The starting design is a 119-residue nanobody directed at a bacterial SUI1 domain-containing protein.

Target sequence: MKRSSTGGLVYSTESGRMCPVCRQALAQCQCKSSAPAPAGDGVARVSRETKGRGGKSVTLVRGLALDPVALGVLGKQLRTACGSGGTVKDGVIEVQGDHCDRIIDTLTKSGHRAKRAGG

Starting nanobody: QVQLQESGGGLVQAGGSLRLSCAASGSIIIVLYMGWYRQAPGKLRELVAAILSLGVTAYADSVKGRFTISRDNAKNTVYLQMNSLKAEDTAVYYCNAAIRLEEGNREYWGQGTQVTVSS

Here is the predicted structure of the unmutated complex.
């Protein structure tokens, strides 16, 4: 089927502003307090951090520009691939353990640019 | 520049089916995800379904088992097969995409296509 291009001329700047977390129009956004920073250059930043006084490693993924539901599904995929627990909150995927390399590889295979950030 | 072109909306009787299409065109490195949101009058925009670059999908609970999202990577096109339609599915359906460009990631929205389900 040959499709006319006239019906699809919609750019992001013309669609109105959307909340980067909940994907609602800003006037209807109900997010509170812990909203993550807006998406930056689109590069996922993968870091290892020490959590709590026990010094346990966690791997964090920031900077993904995904809907919260899609981010949740990706987070589960990453936790499963790493064989670890974790969570997704406020646009950040957390995977217990030190899994930066595996996570970067998985994200890169998904078409994301990803880099190690911090330790 | 990137454009999203939606098609396939219309009027259908309850129990019927529709297939929505959304094609992304322009100078695209890769489509990171594509999906559909919908908004009924007086309601907030809600996620219907999304598909990530490796084919992982997410669905709203209200459409699971009735709607199927798929994509054609060669055409940068996402489809939403909507079966067993109900009056509650009546809404404007918006295509949404996160797209990797040379300068970074950008989010795009379509203009929306009306789906009306009559009893």
């Amino acid at each position: 089927m040959k499709r006319s291009s006239t019906g699809g001329l919609v750019y992001s700047t013309e669609s109105g502003r959307m909340c980067p977390v909940c994907r609602q129009a800003l006037a209807q956004c109900q997010c509170k307090s812990s909203a993550p920073a807006p998406a930056g250059d689109g590069v996922a930043r993968v870091s290892r951090e020490t959590k709590g006084r026990g010094g346990k490693s966690v791997t964090l993924v920031r900077g993904l520009a995904l809907d919260p539901v899609a981010l949740g599904v990706l987070g589960k995929q990453l936790r499963t691939a790493c064989g670890s627990g974790g969570t997704v909150k406020d646009g950040v995927i957390e995977v217990q353990g030190d899994h930066c390399d595996r996570i970067i590889d998985t994200l890169t295979k998904s078409g994301h640019r990803a880099k190690r950030a911090g330790g | 520049q990137v454009q999203l072109q939606e098609s396939g909306g219309g009027l259908v009787q309850a129990g019927g089916s529709l297939r929505l299409s959304c094609a992304a065109s322009g100078s695209i490195i890769i489509v990171l995800y594509m999906g559909w949101y919908r908004q009924a009058p007086g309601k907030l925009r809600e996620l219907v379904a999304a598909i990530l670059s490796l084919g992982v999908t997410a669905y709203a609970d209200s459409v699971k088992g009735r709607f199927t999202i798929s994509r054609d990577n060669a055409k940068n096109t996402v489809y939403l097969q909507m079966n067993s339609l109900k009056a509650e599915d009546t809404a404007v359906y918006y295509c949404n995409a996160a797209i990797r460009l040379e300068e970074g990631n950008r989010e795009y929205w379509g203009q929306g296509t009306q789906v009306t389900v009559s009893s």

All structures and binding effects described here are inferred by computation rather than observed. Residues are numbered sequentially along each chain, not by an antibody scheme.

The nanobody's CDR2 lies against two target helices, one bearing Val73, Leu74 and Gln77, the other Lys109 and Ser110. CDR1 and CDR3 meet at the target's Gly111, while framework residues reach its Met18, Arg23, Asp67 and Val69. Each trial mutates the incumbent, the best nanobody so far, and is compared with it.

## Trial 1: position 32

Does Leu32His sacrifice binding strength? Yes, predicted binding weakens, and the starting design stays. Leu32 in CDR1 packs against the target's Gly111 and His112, whereas the histidine variant cannot be placed reliably. A polar ring may suit this loop less well than a hydrophobic, aliphatic side chain.

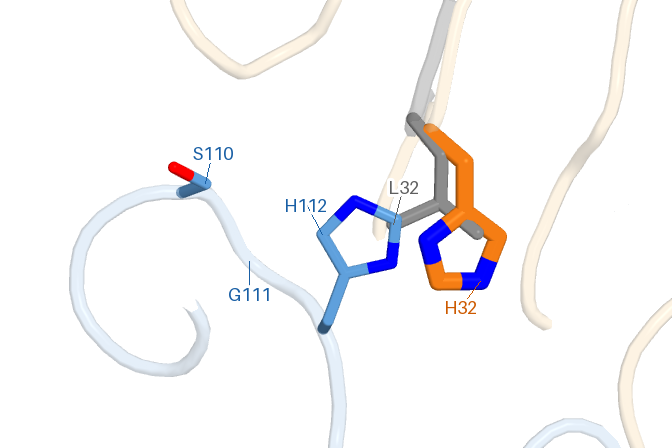
Leu32His is overlaid on the earlier pose beside target Ser110, Gly111 and His112, with the old side chain gray, the new one orange and target residues blue. Dashes in these pictures mark polar contacts in a single prediction; the discussion ignores those that don't recur across predictions.

## Trial 2: position 58

Could Ala58Asp boost affinity? Yes, it likely does, and it is carried forward. Ala58 in CDR2 only grazes the target's Val69 and Val73, while aspartate packs against Val73. As the pose shifts, the binder's Leu52 reaches target Gln77 and its Asn96 hydrogen-bonds to target Arg23, though its Tyr37 loses a hydrogen bond to target Asp67. The gain may come from this resettling as much as from the longer side chain.

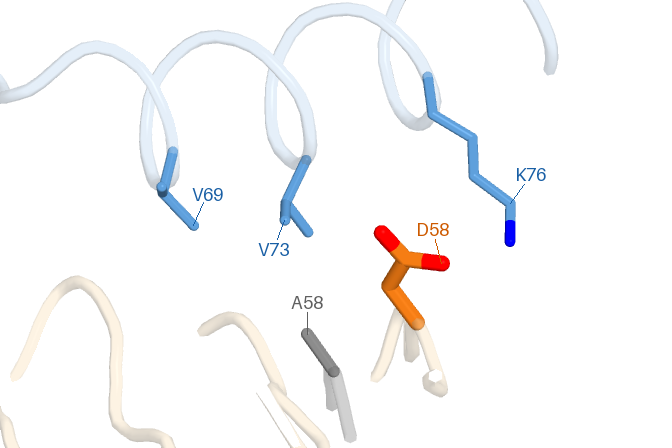
Ala58Asp is shown with target Val69, Val73 and Lys76.

## Trial 3: positions 33 and 52

What are Tyr33Arg and Leu52Ser likely to do to binding? They likely diminish it greatly, so neither is kept. Tyr33 in CDR1 rests on the target's Ala70, and Leu52 in CDR2 covers its Val73, Leu74 and Gln77. No dependable pose emerges for the variant. Either a charge or a small polar group could be unwelcome on this largely nonpolar helix face.

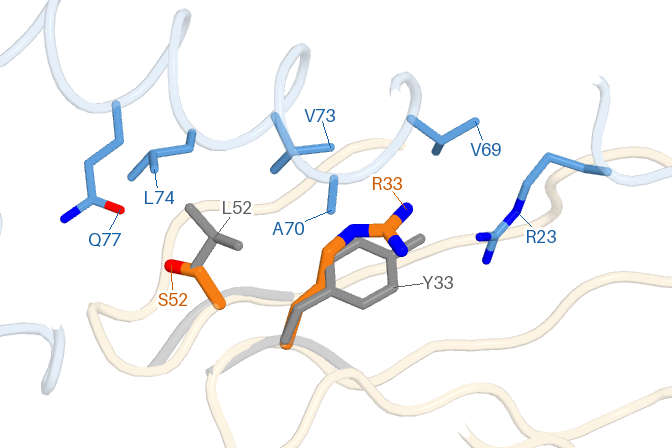
Tyr33Arg and Leu52Ser are overlaid on the earlier pose near target Ala70, Val73, Leu74 and Gln77.

## Trial 4: positions 33, 52, 100 and 105

Do Tyr33Thr, Leu52Phe, Arg100Pro and Asn105Leu tend to improve or spoil binding? They are predicted to spoil it badly and are dropped. Besides the two helix contacts, the set alters CDR3, where Arg100 hydrogen-bonds to the backbone of target Gly111 and Asn105 brushes target Gly42 and Leu64. Phenylalanine may crowd the helix, or proline may distort the loop, but with four mutations and an uncertain pose the cause is unresolved.

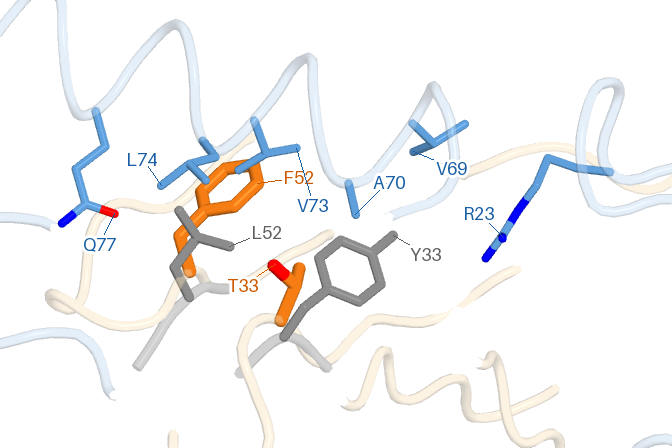
Leu52Phe and Tyr33Thr are overlaid on the earlier pose near target Ala70, Val73, Leu74 and Gln77.

## Trial 5: positions 53 and 54

Do Ser53Ala and Leu54Met cost binding strength? Yes, modelled binding is weaker, and the incumbent stands. In CDR2, Ser53 hydrogen-bonds to the backbone of target Ser110, and Leu54 lies against target Lys109 and Ser110. Alanine lacks the hydroxyl for that bond, and methionine is more flexible than leucine. Either could explain why the variant finds no clear placement.

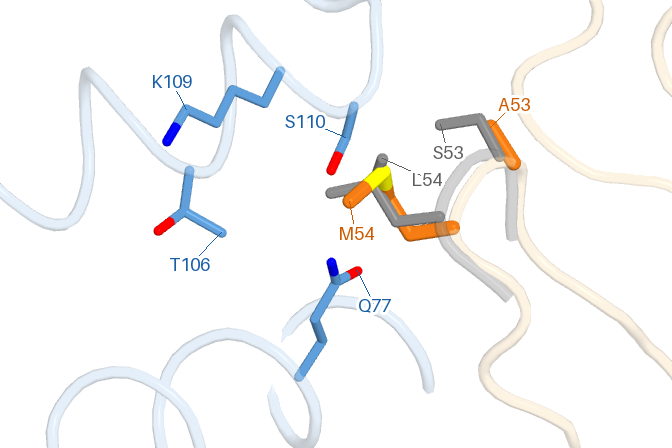
Leu54Met and Ser53Ala are shown with target Gln77, Thr106, Lys109 and Ser110.

## Trial 6: positions 50 and 56

Could Ala50Leu and Val56Phe raise affinity? Yes, a large gain is predicted, and both enter the incumbent. Ala50 scarcely reaches the target's Val73, whereas leucine packs on both Ala70 and Val73. Val56 contacts target Gln77, whereas phenylalanine spreads across Val73, Lys76 and Gln77.

The pose shifts, bringing the binder's Asp58 against target Lys76, while its Tyr37 and Asn96 let go of target Arg23. Fuller hydrophobic coverage of the helix probably drives the gain, though this trial cannot divide the credit between the two CDR2 mutations.

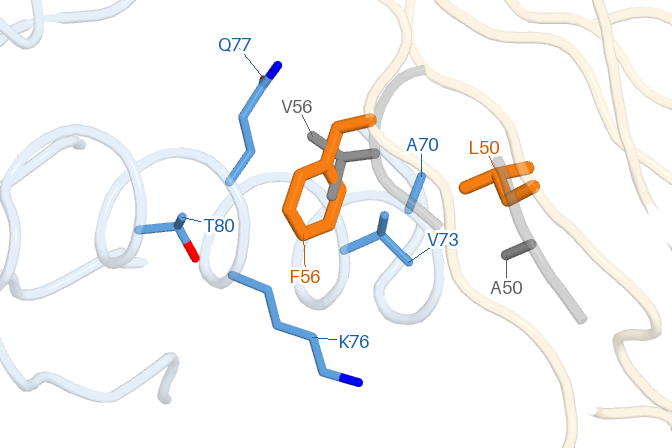
Val56Phe and Ala50Leu are shown with target Ala70, Val73, Lys76, Gln77 and Thr80.

## Trial 7: positions 33, 50, 56 and 100

What is the likely effect of Tyr33Gln, Leu50Asn, Phe56Met and Arg100Asn? Binding is expected to fall sharply, so all are discarded. The binder's Tyr33, Leu50 and Phe56 together cover the target from Leu66 to Gln77, and its Arg100 bonds to the backbone of target Gly111. The variant has no trustworthy pose. Replacing so much of a hydrophobic surface with amides and a flexible chain is a plausible cause.

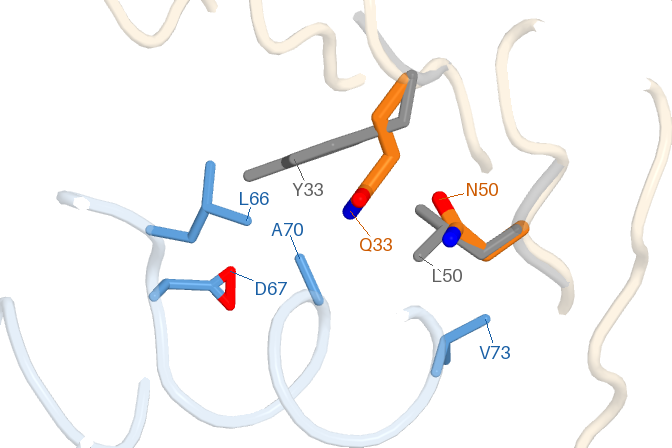
Tyr33Gln and Leu50Asn are overlaid on the earlier pose near target Leu66, Asp67, Ala70 and Val73.

## Trial 8: positions 30 and 52

Would Ile30Gly and Leu52Val improve or spoil binding? They are predicted to spoil it severely and are not adopted. Glycine removes the CDR1 side chain resting on target Gly111, and valine shortens the one spanning target Val73, Leu74 and Gln77. The variant's position is left uncertain. Valine is still hydrophobic, so reach may matter at 52, although a loosened CDR1 could also be responsible.

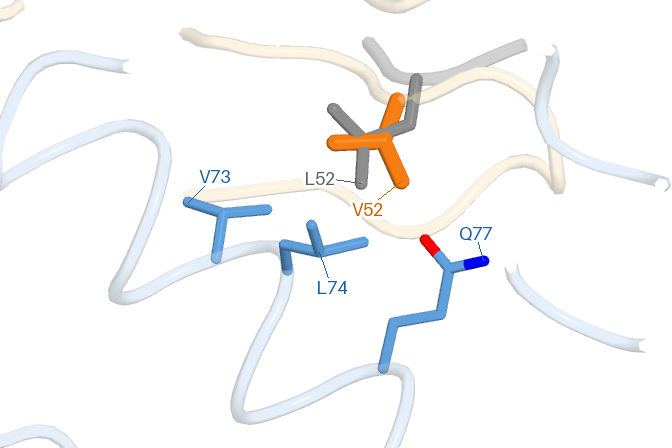
Leu52Val is shown with target Val73, Leu74 and Gln77.

## Trial 9: position 107

Does Glu107Ser sacrifice binding strength? No, predicted strength is roughly preserved, and the incumbent keeps its place. Glu107 in CDR3 forms a salt bridge with target Arg23 in the starting design, but now sits near the like-charged target Asp67. Serine removes that charge and, in a shifted pose, just brushes target Ser34 and Ala35. The apparent repulsion seems to cost little.

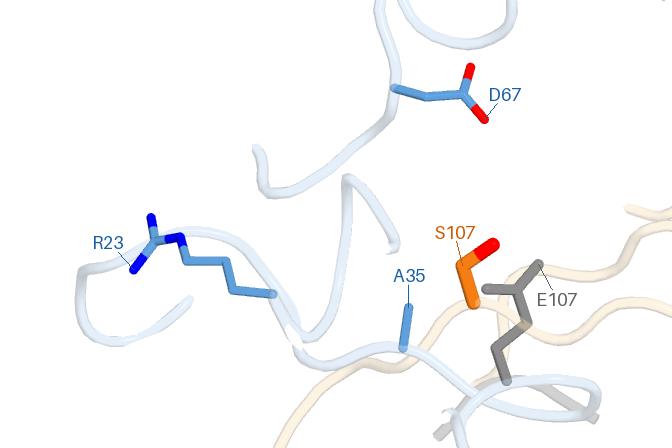
Glu107Ser is shown with target Arg23, Ala35 and Asp67.

## Trial 10: positions 33, 52, 58 and 100

Could Tyr33Ile, Leu52Arg, Asp58Glu and Arg100Tyr boost affinity? No, they likely reduce it greatly, and none is retained. Arginine puts a charge where Leu52 meets target Val73 and Leu74, and glutamate lengthens Asp58, which forms a salt bridge with target Lys76. The set also replaces the ring against target Leu66 and Ala70 and the arginine beside target Arg113. Relieving that like-charge pairing does not rescue the variant, which has no convincing pose.

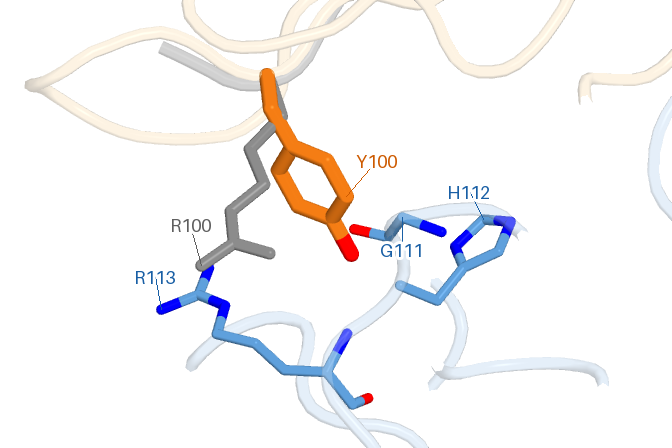
Arg100Tyr is overlaid on the earlier pose near target Gly111, His112 and Arg113.

## Trial 11: position 33

What is Tyr33Phe likely to do to binding? It likely diminishes it greatly, so tyrosine stays. Tyr33 packs against the target's Leu66 and Ala70, while phenylalanine keeps only Ala70 as the pose shifts. The hydroxyl may help seat the ring among its present neighbours, but no hydrogen bond to the target is lost, and the contacts hardly explain so large a drop.

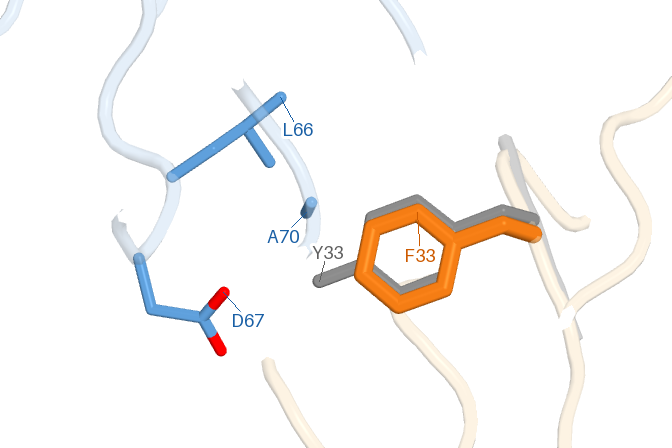
Tyr33Phe is shown with target Leu66, Asp67 and Ala70.

## Trial 12: position 98

Does Ala98Leu tend to improve or spoil binding? It seems to do neither in the prediction and is not taken up. Ala98 in CDR3 has no consistent contact with the target, and leucine only skims target Leu66 in a shifted pose. The added hydrophobic bulk probably buries too little surface to help.

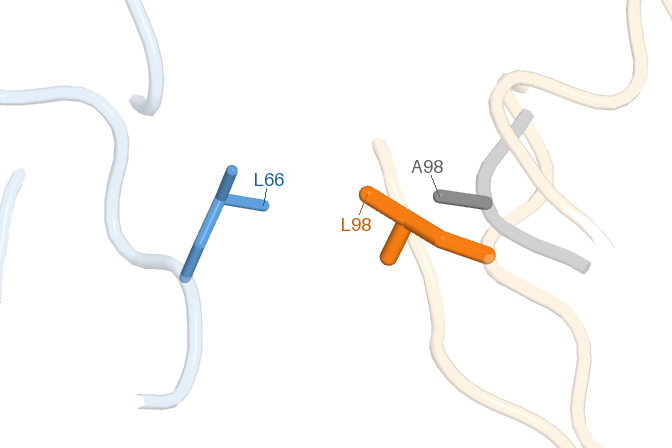
Ala98Leu is shown with target Leu66.

## Trial 13: position 31

Does Val31Pro give up binding strength? No, computed binding stays about level, and the incumbent is unchanged. Neither side chain at this CDR1 position makes lasting contact with the target. The pose shifts and the binder's Ile30 leaves target Gly111, which suggests that this contact is dispensable and that the loop tolerates proline.

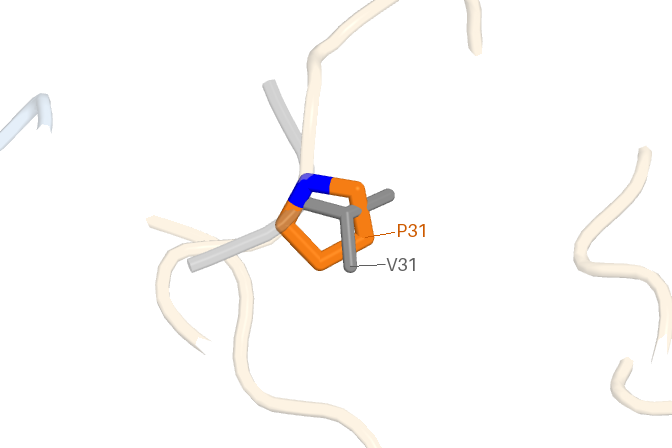
Val31Pro is shown with no target residue close enough to be drawn.

## Trial 14: positions 33 and 98

Could Tyr33Phe and Ala98Leu together raise affinity? No, a large loss is predicted, and the pair is set aside. The nanobody takes a different pose: residue 33 leaves target Leu66 and Ala70 for Pro20 and Val21, and residue 98, previously out of contact, packs on target Cys31. Given the single-mutation trials, Tyr33Phe is the likelier cause, and Ala98Leu does not compensate.

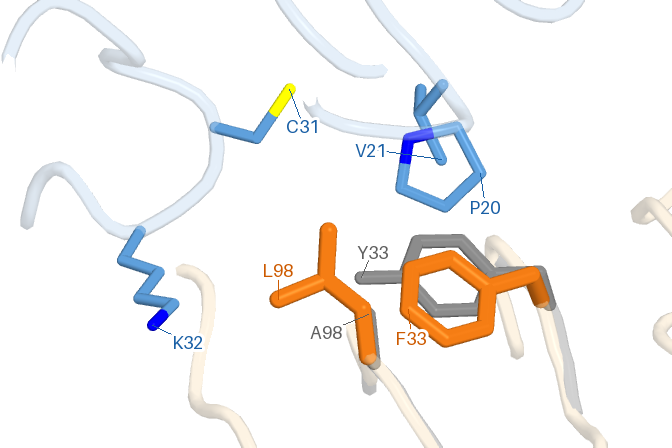
Tyr33Phe and Ala98Leu are shown near target Pro20, Val21, Cys31 and Lys32, with the old binder laid onto the new pose.

## Trial 15: positions 52 and 54

What should Leu52Gln and Leu54Ile do to binding? They are expected to weaken it greatly, so both leucines remain. Glutamine brings a polar amide to target Val73 and Leu74, and isoleucine changes the branching of the side chain against target Lys109 and Ser110. No reliable pose is found. CDR2 may depend on leucine's shape as well as its hydrophobicity, though neither mutation is tested alone.

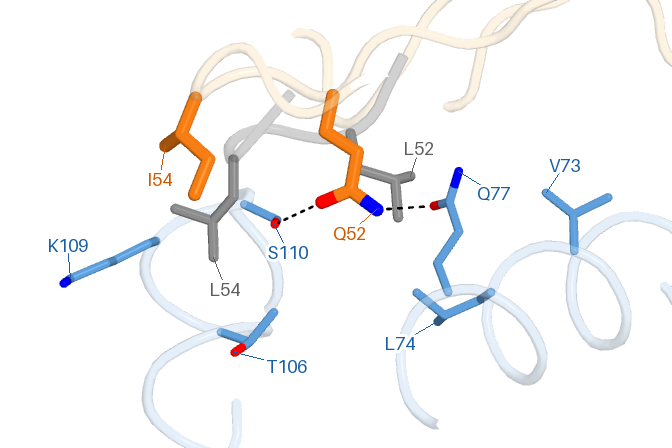
Leu52Gln and Leu54Ile are shown with target Val73, Leu74, Gln77, Thr106, Lys109 and Ser110.

## Trial 16: positions 54 and 58

Would Leu54Ala and Asp58Gly help or harm binding? They are predicted to harm it badly and are dropped. Alanine keeps only a faint touch on target Lys109 and Ser110, while glycine loses the salt bridge to target Lys76 and most contact with Val73. The binder's Ser53 also stops packing on target Ser110.

In the shifted pose, the binder's Glu107 and Trp109 form backbone hydrogen bonds with target Ala35 and Ser33, and its Tyr108 packs on target Ser34. These gains apparently cannot replace the CDR2 contacts.

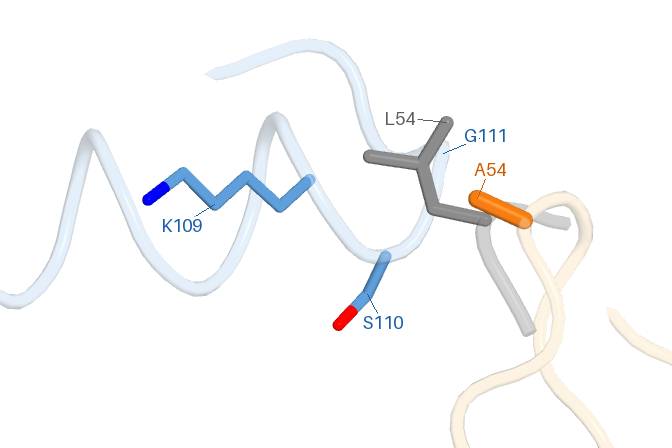
Leu54Ala is shown near target Lys109, Ser110 and Gly111, with the old binder laid onto the new pose.

## Trial 17: position 56

Does Phe56Ser sacrifice binding strength? Yes, a great deal is lost in the prediction, so phenylalanine stays. Serine trades broad packing on target Val73, Lys76 and Gln77 for a hydrogen bond to Gln77. As the pose shifts, the binder's Asp58 loses its salt bridge to target Lys76, and its Ser53 no longer packs on target Ser110. The ring appears both to cover the helix and to hold its neighbours in position.

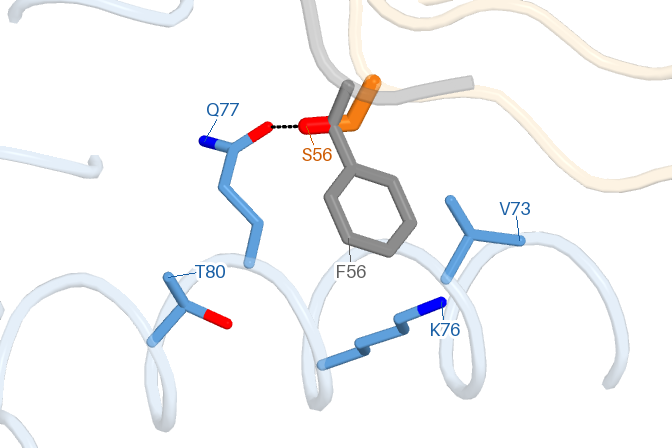
Phe56Ser is shown with target Val73, Lys76, Gln77 and Thr80.

## Trial 18: positions 29, 31, 33 and 50

Could Ile29Val, Val31Pro, Tyr33Phe and Leu50Ala boost affinity? Yes, they likely do, and all four are carried forward. Residues 29 and 31 make no sustained target contact before or after. Residue 33 moves from target Leu66 and Ala70 to Ala70 and Val73, while residue 50, alanine again, gives up Ala70 but keeps Val73. In the shifted pose, the binder's Asn105 hydrogen-bonds to the backbone of target Ala65, and its Ile30 leaves target Gly111.

Tyr33Phe fares badly alongside Leu50, so the smaller alanine may make room for the ring to reach target Val73. That remains an inference, since the other CDR1 mutations could also contribute.

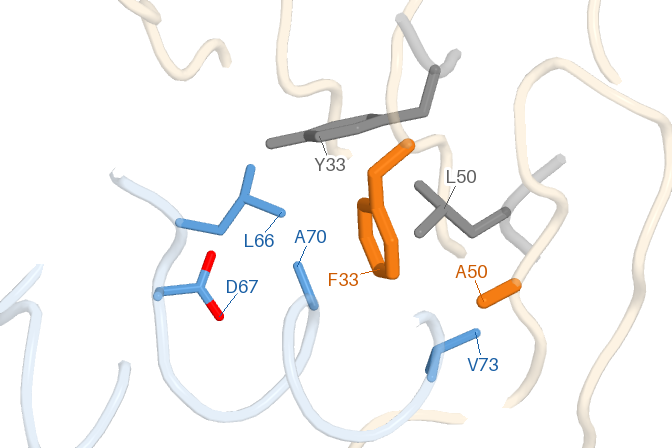
Tyr33Phe and Leu50Ala are shown with target Leu66, Asp67, Ala70 and Val73.

## The resulting design

The design from trial 18 is the best overall, with a confidently modelled interface and far better predicted binding than the start. It carries Ile29Val, Val31Pro, Tyr33Phe, Val56Phe and Ala58Asp.

Final nanobody: QVQLQESGGGLVQAGGSLRLSCAASGSIVIPLFMGWYRQAPGKLRELVAAILSLGFTDYADSVKGRFTISRDNAKNTVYLQMNSLKAEDTAVYYCNAAIRLEEGNREYWGQGTQVTVSS

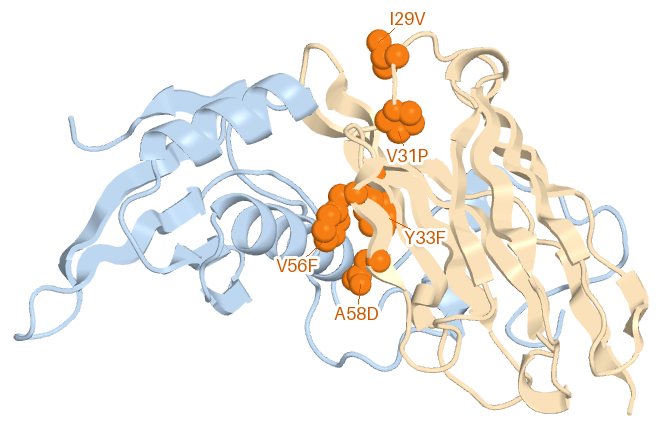
The whole final complex shows the target in pale blue and the binder in pale orange, with side chains that differ from the start as orange spheres.

## What this target wants

The predictions favor close, mostly hydrophobic coverage of the target helix around Val73. The binder supplies leucine at 52 for target Val73, Leu74 and Gln77, an aromatic ring at 56 for Val73, Lys76 and Gln77, and aspartate at 58 to pair with Lys76. Positions 33 and 50 are best chosen together: Phe33 fares well with Ala50 and the altered CDR1, while Tyr33 is preferred with Leu50.

At the target's second helix and the following loop, the predictions favor the binder's Ser53 for a backbone hydrogen bond to Ser110, its Leu54 against Lys109 and Ser110, and its Leu32 against Gly111 and His112. Binder positions 31, 98 and 107 tolerate the single mutations tried, with little predicted effect.

The predictions argue against histidine at binder position 32, a small polar residue at 56, and shrinking 54 and 58 together. Replacing Leu52 also looks risky, since every variant that does so fares far worse, although always alongside other mutations. New hydrogen bonds are not predicted to make up for lost packing on these helices.